Client: The problem is a surface of mixed character. The target is the bacterial large ribosomal subunit protein uL18, and the site in question sets lysine and arginine close to acidic residues, with exposed phenylalanines alongside. A binder has to answer both signs of charge and still cover greasy rings. Mine is a nanobody, numbered straight along the chain rather than by an antibody scheme. Structures and binding outcomes alike are computed here, judged from predicted complexes and not measured.

The target sequence is: MKRAQRQARIRGKISGTGQRPRLSVFRSGKHIFAQLINDEKGETLISGSDYDLKKGTKVERAGEVGEKLAASALKKKIKKAVFDRGGFRYHGRIKALAEGARKGGLEF

The starting nanobody, our first reference, is: QVQLQESGGGLVQAGGSLRLSCAKSGRKLVLMRMGWFRQAPGKEREFVAAIQWFDGSTNYADSVKGRFTILRDKGMNTAYLQMNSLEPEDTAVYYCAATTRFSDDNTDFDFWGQGTQVTVSS

Modelled complex:
Amino acid sequence: MKRAQRQARIRGKISGTGQRPRLSVFRSGKHIFAQLINDEKGETLISGSDYDLKKGTKVERAGEVGEKLAASALKKKIKKAVFDRGGFRYHGRIKALAEGARKGGLEF
Amino acid sequence: QVQLQESGGGLVQAGGSLRLSCAKSGRKLVLMRMGWFRQAPGKEREFVAAIQWFDGSTNYADSVKGRFTILRDKGMNTAYLQMNSLEPEDTAVYYCAATTRFSDDNTDFDFWGQGTQVTVSS
């Protein structure tokens, strides 16, 4: 853990903990994926995607992914996160996922 | 914790083939990318290939395009590097790498294996 924290600090990377995990997002042309990560333990606490969501636009499904992720987080007593947009612009599906997660009660 | 274990290295004649495997252990971390790097004696470690875990899209260093193929098996949490038409200049220690971060920087990986030696003889 000390090495991973030092490397993240050196590179200026966003890092998460168990109490305030990193909300990491990935967007492809067809799908969006997100996870809450405890970087101290190298552990994904919760993940979600739109692979099995059939209705709505890609943007609407991204919002739903965010809401479901936040609901799962709250069930595990995780209320806070740090957002890692991973080189994507805060726009479109990325924005929708983040706003959905906030609507679901996750603070970041 | 994530551990990456490479296997499949060895000695091979020029023109031959090898298939490297990299298995991730630690069931609680979901990856976004896996990749392969190599380091020849006296040289800097260099990028070889990477794969986006979820959509399977790949990228390759120019020096290996058409000869090497990166593959993944999500069910086994394993990435492979199929290396064909090997040449002596492919001799190196090959490292598996992985990350939970999306980035277009091919050096931006958080977890590394210990490496496996590939030696290509003339």
């Amino acid at each position: 853990m000390k090495r991973a924290q030092r490397q993240a600090r050196i590179r200026g990377k966003i890092s998460g903990t168990g109490q305030r995990p990193r909300l990491s997002v990935f967007r492809s042309g067809k799908h969006i994926f997100a996870q809450l990560i405890n970087d101290e333990k190298g552990e994904t606490l919760i993940s979600g995607s739109d692979y099995d969501l059939k209705k709505g636009t890609k943007v609407e499904r991204a919002g739903e992914v965010g809401e479901k992720l936040a609901a799962s987080a709250l069930k595990k007593k995780i209320k806070k996160a740090v957002f890692d947009r991973g080189g994507f612009r805060y726009h479109g599906r990325i924005k929708a996922l983040a706003e959905g997660a906030r609507k679901g009660g996750l603070e970041f | 914790q994530v551990q990456l274990q490479e296997s499949g290295g060895g000695l091979v004649q020029a023109g031959g083939s090898l298939r490297l495997s990299c298995a991730k252990s630690g069931r609680k971390l979901v990856l976004m990318r896996m990749g392969w790097f190599r380091q020849a004696p006296g040289k800097e470690r260099e990028f070889v290939a990477a794969i986006q875990w979820f959509d399977g899209s790949t990228n390759y260093a120019d020096s290996v395009k058409g000869r090497f193929t990166i593959l993944r098996d999500k069910g086994m949490n394993t990435a492979y590097l199929q290396m064909n038409s090997l040449e002596p200049e492919d001799t190196a220690v090959y490292y598996c790498a992985a990350t939970t971060r999306f980035s277009d920087d091919n050096t931006d990986f958080d977890f590394w294996g210990q490496g496996t030696q590939v030696t290509v003889s003339s």

Client: Take the third binding loop (CDR3) first. The binder's Thr100 hydrogen-bonds to the target's Arg22, uses its backbone to reach Ser24, and packs against Ile37. How does the Thr100Gln variant bind compared with the reference?

Consultant: It is predicted to bind more weakly, so the reference stands. The model gives no trustworthy placement for Gln100, so its new contacts can't be read. Glutamine is longer than threonine, and the extra length may not suit a spot that a compact side chain fills.

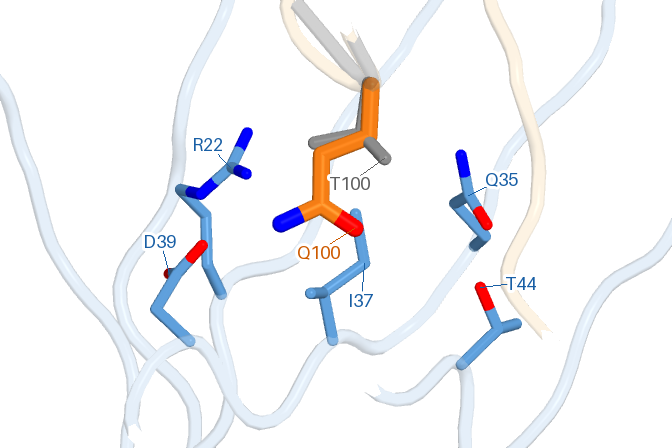
Close-up of Thr100Gln, laid onto the earlier design's pose, with the old side chain in gray, the new one in orange and target residues Arg22, Gln35, Ile37, Asp39 and Thr44 in blue. The close-ups each come from a single predicted structure, whose polar contacts are dashed; the text follows the consensus of the predictions, so the two can differ.

Client: Then go smaller at the same place. Thr100Ser keeps a hydroxyl but drops a methyl group, with the same contacts to Arg22, Ser24 and Ile37 at stake. Would that be a step backward?

Consultant: Yes, predicted binding worsens, and the reference is unchanged. Again the modelled interface is too uncertain to say what Ser100 touches. The hydroxyl alone seems not to be enough; the lost methyl may matter for packing near Ile37.

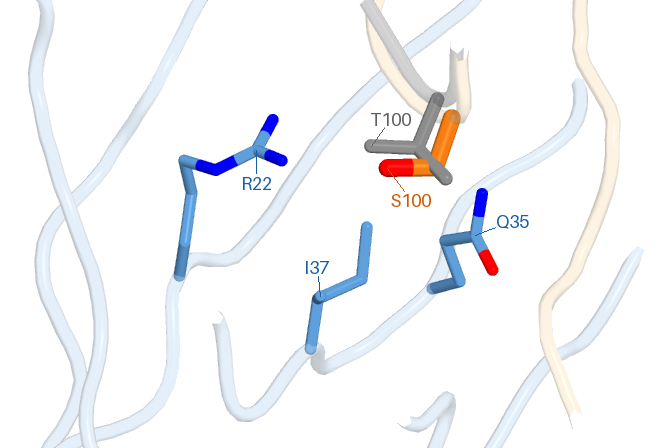
Close-up of Thr100Ser, laid onto the earlier design's pose, with target residues Arg22, Gln35 and Ile37.

Client: Next door, the binder's Arg101 forms a salt bridge with the target's Asp84 and hydrogen-bonds to the backbone of Ile14. It also lies along Lys13 and Arg22, despite sharing their charge. Is Arg101Lys tolerated without loss of affinity?

Consultant: No, some affinity is expected to be lost, and arginine stays. The prediction doesn't settle on a reliable arrangement for Lys101. Since lysine keeps the positive charge, charge by itself is probably not all that this position supplies.

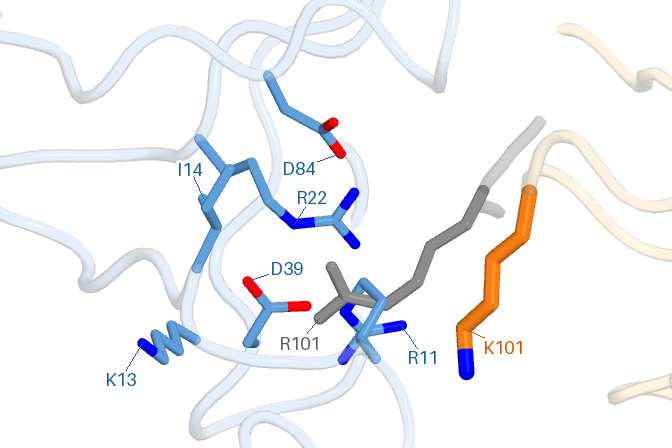
Close-up of Arg101Lys, with target residues Arg11, Lys13, Ile14, Arg22, Asp39 and Asp84.

Client: Now the binder's Phe102, which packs on the target's Phe26 and Phe88. How does Phe102Leu compare with the reference?

Consultant: Its predicted binding is weaker, so Phe102 is kept. No dependable contacts emerge for Leu102. Leucine is hydrophobic but has neither an aromatic ring nor any polarity to offer, which may be why it falls short.

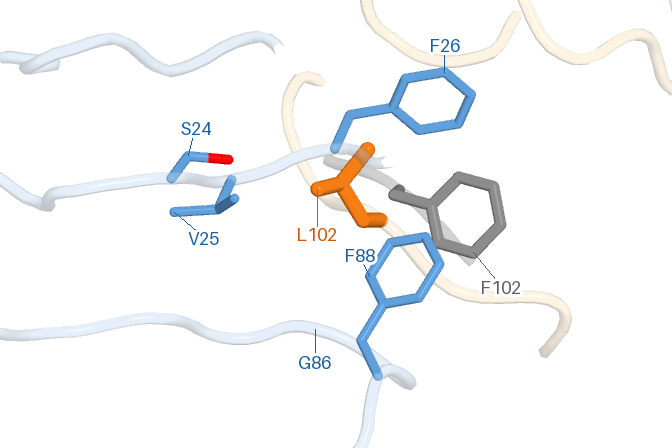
Close-up of Phe102Leu, with target residues Ser24, Val25, Phe26, Gly86 and Phe88.

Client: Back to Arg101, with its salt bridge to Asp84 and its contacts with Lys13, Ile14 and Arg22. Would Arg101Gln, polar but uncharged, set the binder back?

Consultant: It would, by the prediction, and the reference doesn't move. The position of Gln101 is too poorly defined to list its neighbors. Glutamine carries no charge, so it can't replace the salt bridge with Asp84, a likely part of the loss.

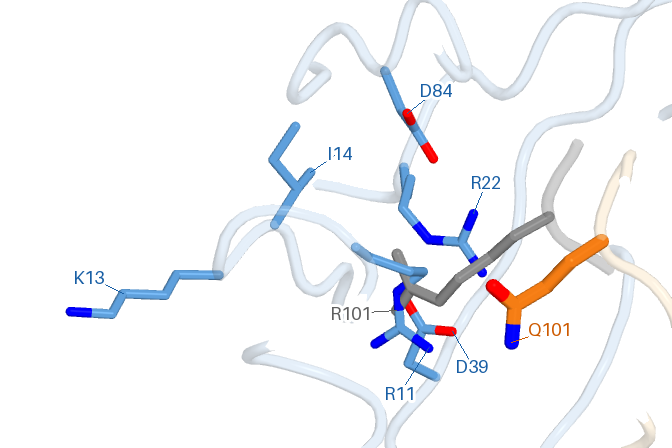
Close-up of Arg101Gln, with target residues Arg11, Lys13, Ile14, Arg22, Asp39 and Asp84.

Client: Two of Arg101's neighbors, Lys13 and Arg22, are positive, while its salt-bridge partner Asp84 is negative. Is Arg101Asp, which reverses the charge, tolerated?

Consultant: Not according to the model: affinity is expected to drop, and Arg101 remains. The predicted complex is not firm enough to show where Asp101 goes. An acid here would repel Asp84 where arginine attracts it, and any attraction to the two basic neighbors evidently doesn't make up for that.

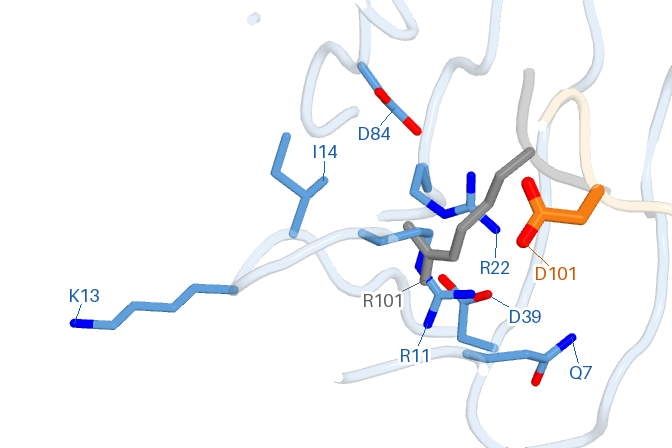
Close-up of Arg101Asp, with target residues Gln7, Arg11, Lys13, Ile14, Arg22, Asp39 and Asp84.

Client: In the second loop (CDR2), the binder's Asp55 packs on the target's Ser28. How does the Asp55Ser variant bind?

Consultant: More weakly than the reference, by prediction, so Asp55 is retained. The variant's interface can't be read with confidence. Serine is smaller and uncharged, but one packing contact with Ser28 doesn't explain why that should matter.

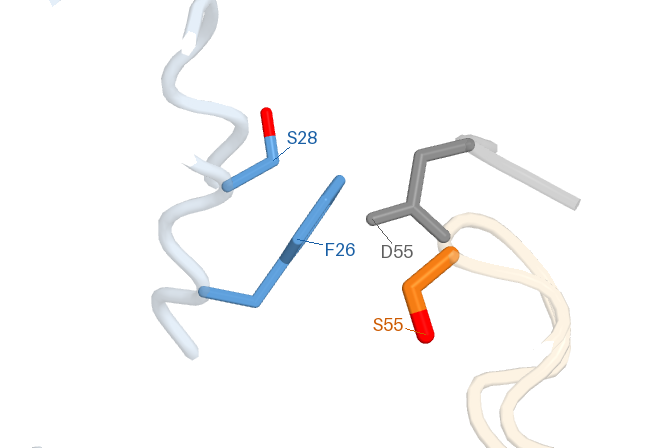
Close-up of Asp55Ser, with target residues Phe26 and Ser28.

Client: Return to Phe102, which covers Phe26 and Phe88. Phe102Asp puts a small acid where a ring was. A step backward?

Consultant: More like standing still: predicted binding is about the same, and the reference keeps phenylalanine. Asp102 is modelled still packing on Phe26 and Phe88, and its backbone pairs with that of Gly87. Elsewhere, the binder's Met32 loses its packing on Val25. Polarity is apparently acceptable here, even beside two aromatic residues.

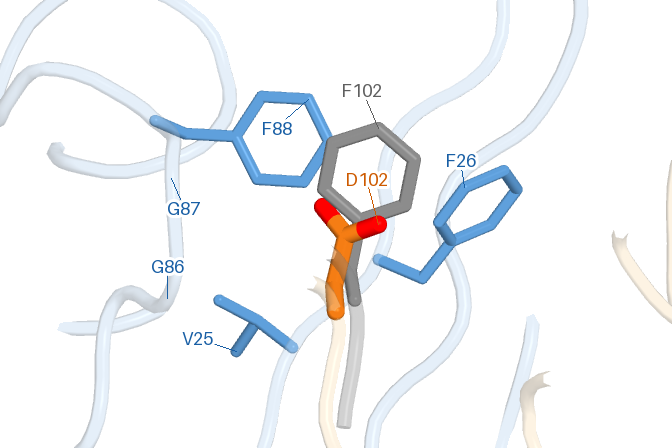
Close-up of Phe102Asp, with target residues Val25, Phe26, Gly86, Gly87 and Phe88.

Client: In the first loop (CDR1), the binder's Lys28 meets the target's Thr44 through a hydrogen bond between the two backbones. Is Lys28Pro tolerated without loss of affinity?

Consultant: No, a loss is predicted, and Lys28 stays in the reference. The model offers no reliable view of Pro28 at the interface. Proline is rigid and restricts the backbone, a plausible problem where the backbone itself makes the contact.

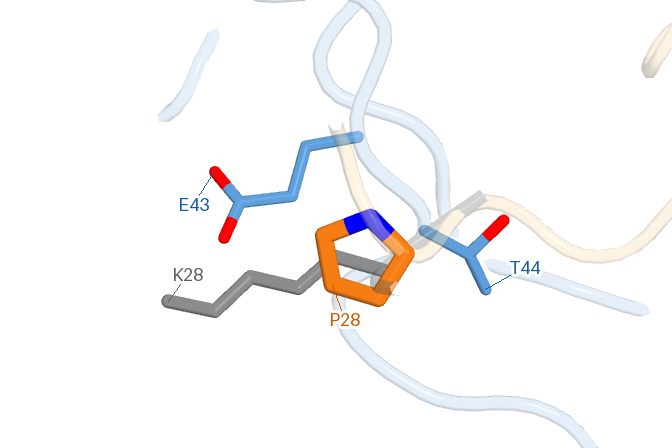
Close-up of Lys28Pro, laid onto the earlier design's pose, with target residues Glu43 and Thr44.

Client: The binder's Ser103 has no lasting contact with the target. How does Ser103Gly compare?

Consultant: It is predicted to bind more weakly, so serine remains. The modelled complex is not definite enough to show what changes, and there was no direct contact to lose. Glycine is the most flexible residue, so a looser loop is one possible cause, but the contacts don't establish it.

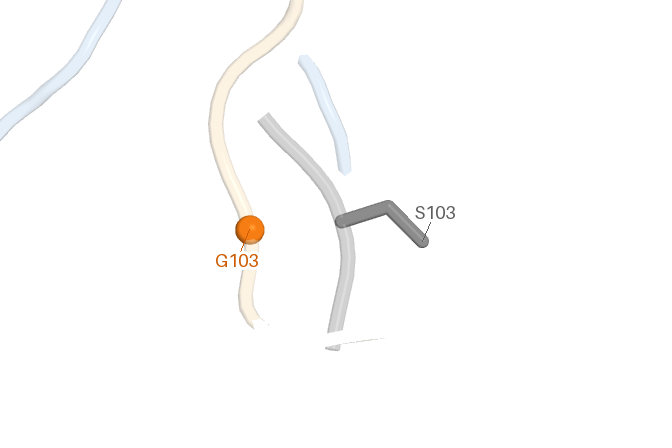
Close-up of Ser103Gly, laid onto the earlier design's pose, with no target residue near enough to be drawn.

Client: Consider Phe102 once more, still packed on Phe26 and Phe88. Would Phe102His be a step backward?

Consultant: No, a large step forward in predicted binding, and His102 becomes part of the reference. It still packs on Phe26 and Phe88. Away from the change, the binder's Arg27 gains a salt bridge with Glu43 and Asp55 packs on Phe26, while Met32 gives up Val25. Histidine is both aromatic and polar, a combination that may suit this mixed patch.

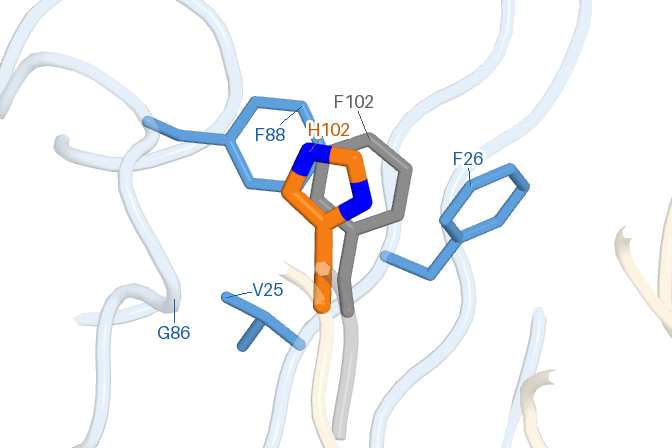
Close-up of Phe102His, with target residues Val25, Phe26, Gly86 and Phe88.

Client: With His102 in place, Arg101 bridges to both Asp39 and Asp84, and keeps its contacts with Lys13, Ile14 and Arg22. Is Arg101Tyr tolerated?

Consultant: No, a large loss of affinity is predicted, and the reference holds. Tyr101 does pack on Lys13, Ile14, Arg22 and Asp84, and it hydrogen-bonds to the backbone of Ile14. Both salt bridges are gone, though, as an uncharged side chain would imply. Val30 also loses Phe33 and its backbone bond to Gln35, and Asp55 loses Ser28. Tyrosine's bulk evidently doesn't compensate.

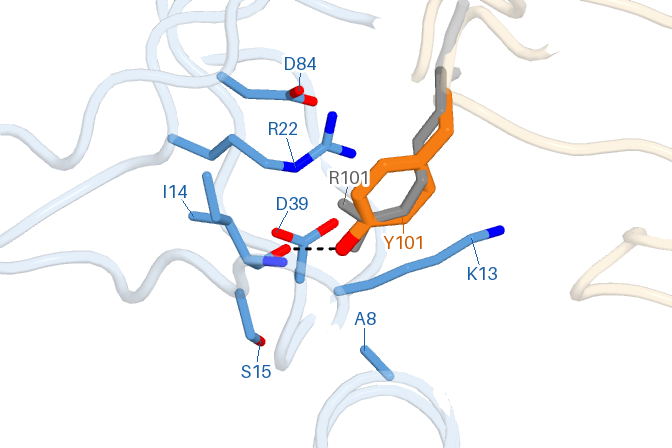
Close-up of Arg101Tyr, with target residues Ala8, Lys13, Ile14, Ser15, Arg22, Asp39 and Asp84.

Client: Further along, the binder's Asp110 only grazes the target's Lys13 in this reference. How does Asp110Arg bind by comparison?

Consultant: Far more weakly, by prediction, so the aspartate stays. Arg110 has no placement that can be trusted. The likeliest reason is charge: arginine would repel the nearby Lys13, where aspartate can attract it.

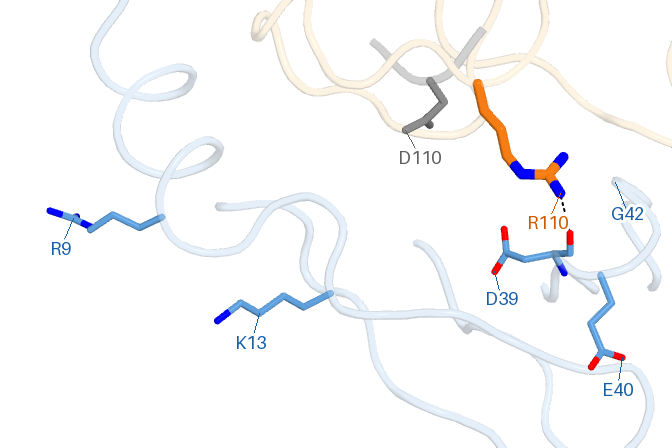
Close-up of Asp110Arg, with target residues Arg9, Lys13, Asp39, Glu40 and Gly42.

Client: In CDR1, the binder's Val30 packs on Phe33 and Thr44, and its backbone hydrogen-bonds to Gln35 and Thr44. Would Val30Ile be a step backward?

Consultant: No, a step forward: predicted binding improves, and Ile30 joins His102 in the reference. Ile30 keeps both backbone bonds and the packing on Thr44, though not the contact with Phe33. Arg27 now packs on Glu43, while Asp55 loses Phe26 and Ser28. That tally doesn't explain the gain; isoleucine's slightly larger hydrophobic side chain may simply fit better.

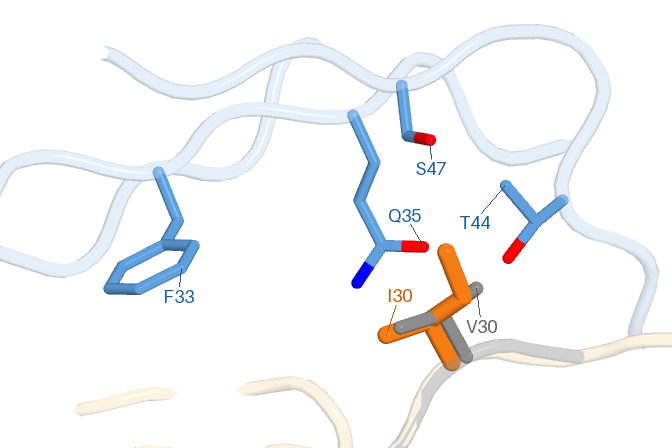
Close-up of Val30Ile, with target residues Phe33, Gln35, Thr44 and Ser47.

Client: The binder's Asp108 makes a salt bridge with Lys13. Is Asp108Met tolerated without loss of affinity?

Consultant: No, affinity is predicted to fall, and Asp108 is kept. Met108 makes only marginal contact with Arg9 and Lys13. Ile30 and Met32 do gain packing on Phe33, and Phe111 on Gly42, but Gln52 loses Phe26, and His102 loses its packing and backbone pairing with Gly87. A neutral side chain can't hold the salt bridge with Lys13, which probably contributes.

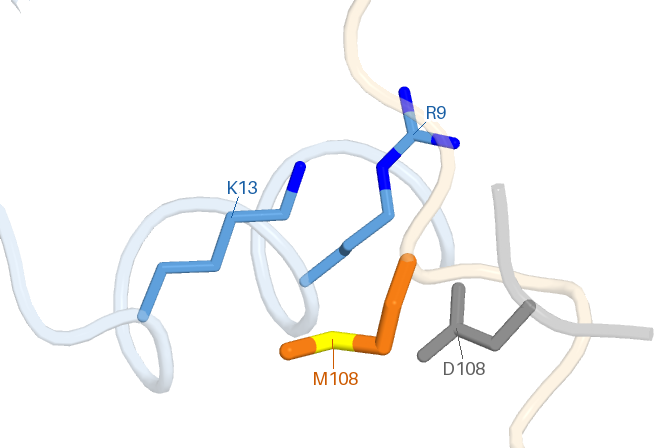
Close-up of Asp108Met, with target residues Arg9 and Lys13.

Client: In the present reference, Asp110 does form a salt bridge with Lys13. How does Asp110Arg compare against this background?

Consultant: It is predicted to bind much more weakly, and the reference is unaltered. Arg110 finds no steady partner on the target. His102 shifts its contacts from Gly87 to Gly86, giving up the backbone pairing, while Thr100 loses its backbone bond to Ser24 and Arg101 its salt bridge with Asp39. Repulsion from Lys13 again fits the result.

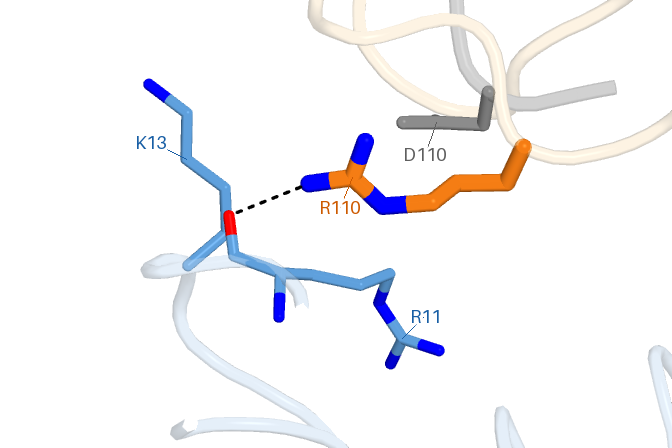
Close-up of Asp110Arg in the later reference, with target residues Arg11 and Lys13.

Client: The binder's Phe111 has no steady contact with the target. Would Phe111Tyr set things back?

Consultant: Neither back nor forward: predicted binding is about the same, and phenylalanine remains. Tyr111 packs on Gly42, and His102 gains packing on Gly86 but loses its packing and backbone pairing with Gly87. The gains and losses may roughly cancel.

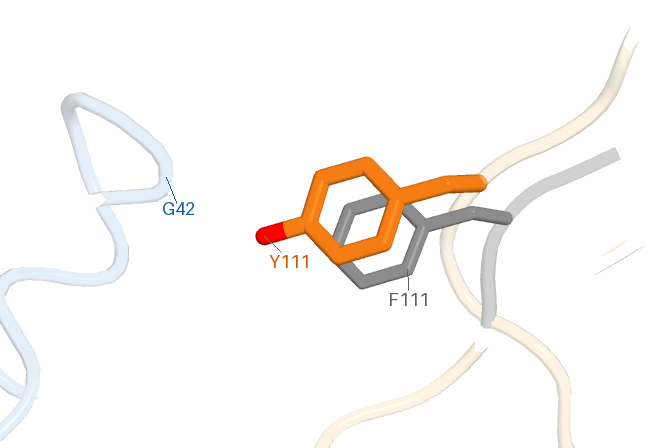
Close-up of Phe111Tyr, with target residue Gly42.

Client: His102 now packs on Phe26, Gly87 and Phe88, pairs with Gly87 backbone to backbone, and also hydrogen-bonds to that glycine's backbone through its side chain. Is His102Phe tolerated?

Consultant: No, a large loss is predicted, so histidine stays. Phe102 still packs on Phe26 and Phe88 and keeps the backbone pairing, but the side-chain hydrogen bond to Gly87 disappears, as does Arg101's salt bridge with Asp39. Phenylalanine keeps the ring but lacks histidine's polarity, the likely difference.

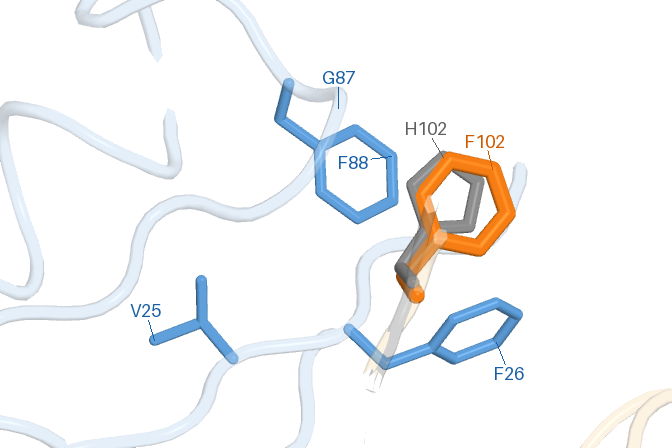
Close-up of His102Phe, with target residues Val25, Phe26, Gly87 and Phe88.

Client: Finally, Arg101 again, with salt bridges to Asp39 and Asp84, a side-chain bond to the backbone of Ile14, and packing on Lys13 and Arg22. How does Arg101Leu bind?

Consultant: Much more weakly than the reference, according to the prediction, and Arg101 stays. Leu101 can't be placed with confidence. It is hydrophobic and uncharged, so it can't answer either aspartate, which is probably a large part of the problem.

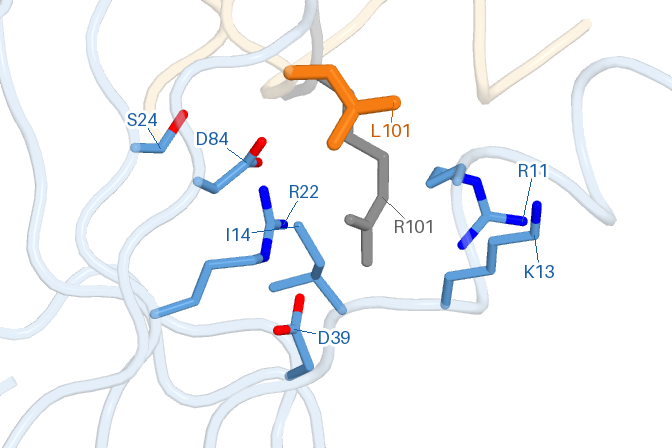
Close-up of Arg101Leu, with target residues Arg11, Lys13, Ile14, Arg22, Ser24, Asp39 and Asp84.

Client: So where does that leave the design?

Consultant: The best design carries two changes from the start, Phe102His and Val30Ile, and its predicted binding is far stronger than the starting nanobody's. Whether it binds in reality is unknown.

The final sequence is: QVQLQESGGGLVQAGGSLRLSCAKSGRKLILMRMGWFRQAPGKEREFVAAIQWFDGSTNYADSVKGRFTILRDKGMNTAYLQMNSLEPEDTAVYYCAATTRHSDDNTDFDFWGQGTQVTVSS

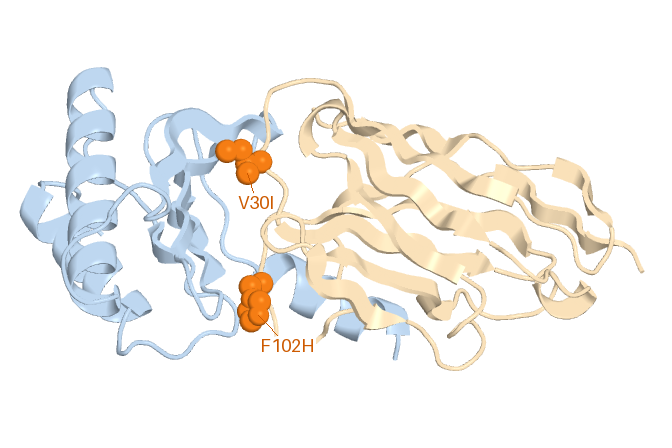
The whole final complex, with the target in pale blue, the binder in pale orange and the side chains that differ from the start as orange spheres.

Client: What does this target want from a binder?

Consultant: The predictions favor a CDR3 that matches charge precisely. Position 101 wants arginine, facing Asp39 and Asp84 while lying along Lys13 and Arg22: lysine, glutamine, aspartate, tyrosine and leucine are all predicted to be worse. Near Lys13, acids are favored at 108 and 110. Avoid arginine at 110, a large predicted loss in both backgrounds, and the neutral methionine at 108.

Position 102, beside Phe26, Gly87 and Phe88, favors histidine, a ring with polarity. Phenylalanine and aspartate rank about level with each other but below it, and leucine is worse than phenylalanine. Position 100 favors threonine over both the longer glutamine and the smaller serine.

In CDR1, a branched hydrophobic side chain suits position 30, with isoleucine ahead of valine, while proline is best avoided at 28, where the backbone meets Thr44. Leu29, Met32, Gln52 and Phe54 supply packing around Gly42, Phe26 and Phe33 in the final model, but no change tests them, so their importance is only inferred. Keeping Asp55 and Ser103 is also favored, for reasons the contacts leave open. Position 111 accepts phenylalanine or tyrosine about equally.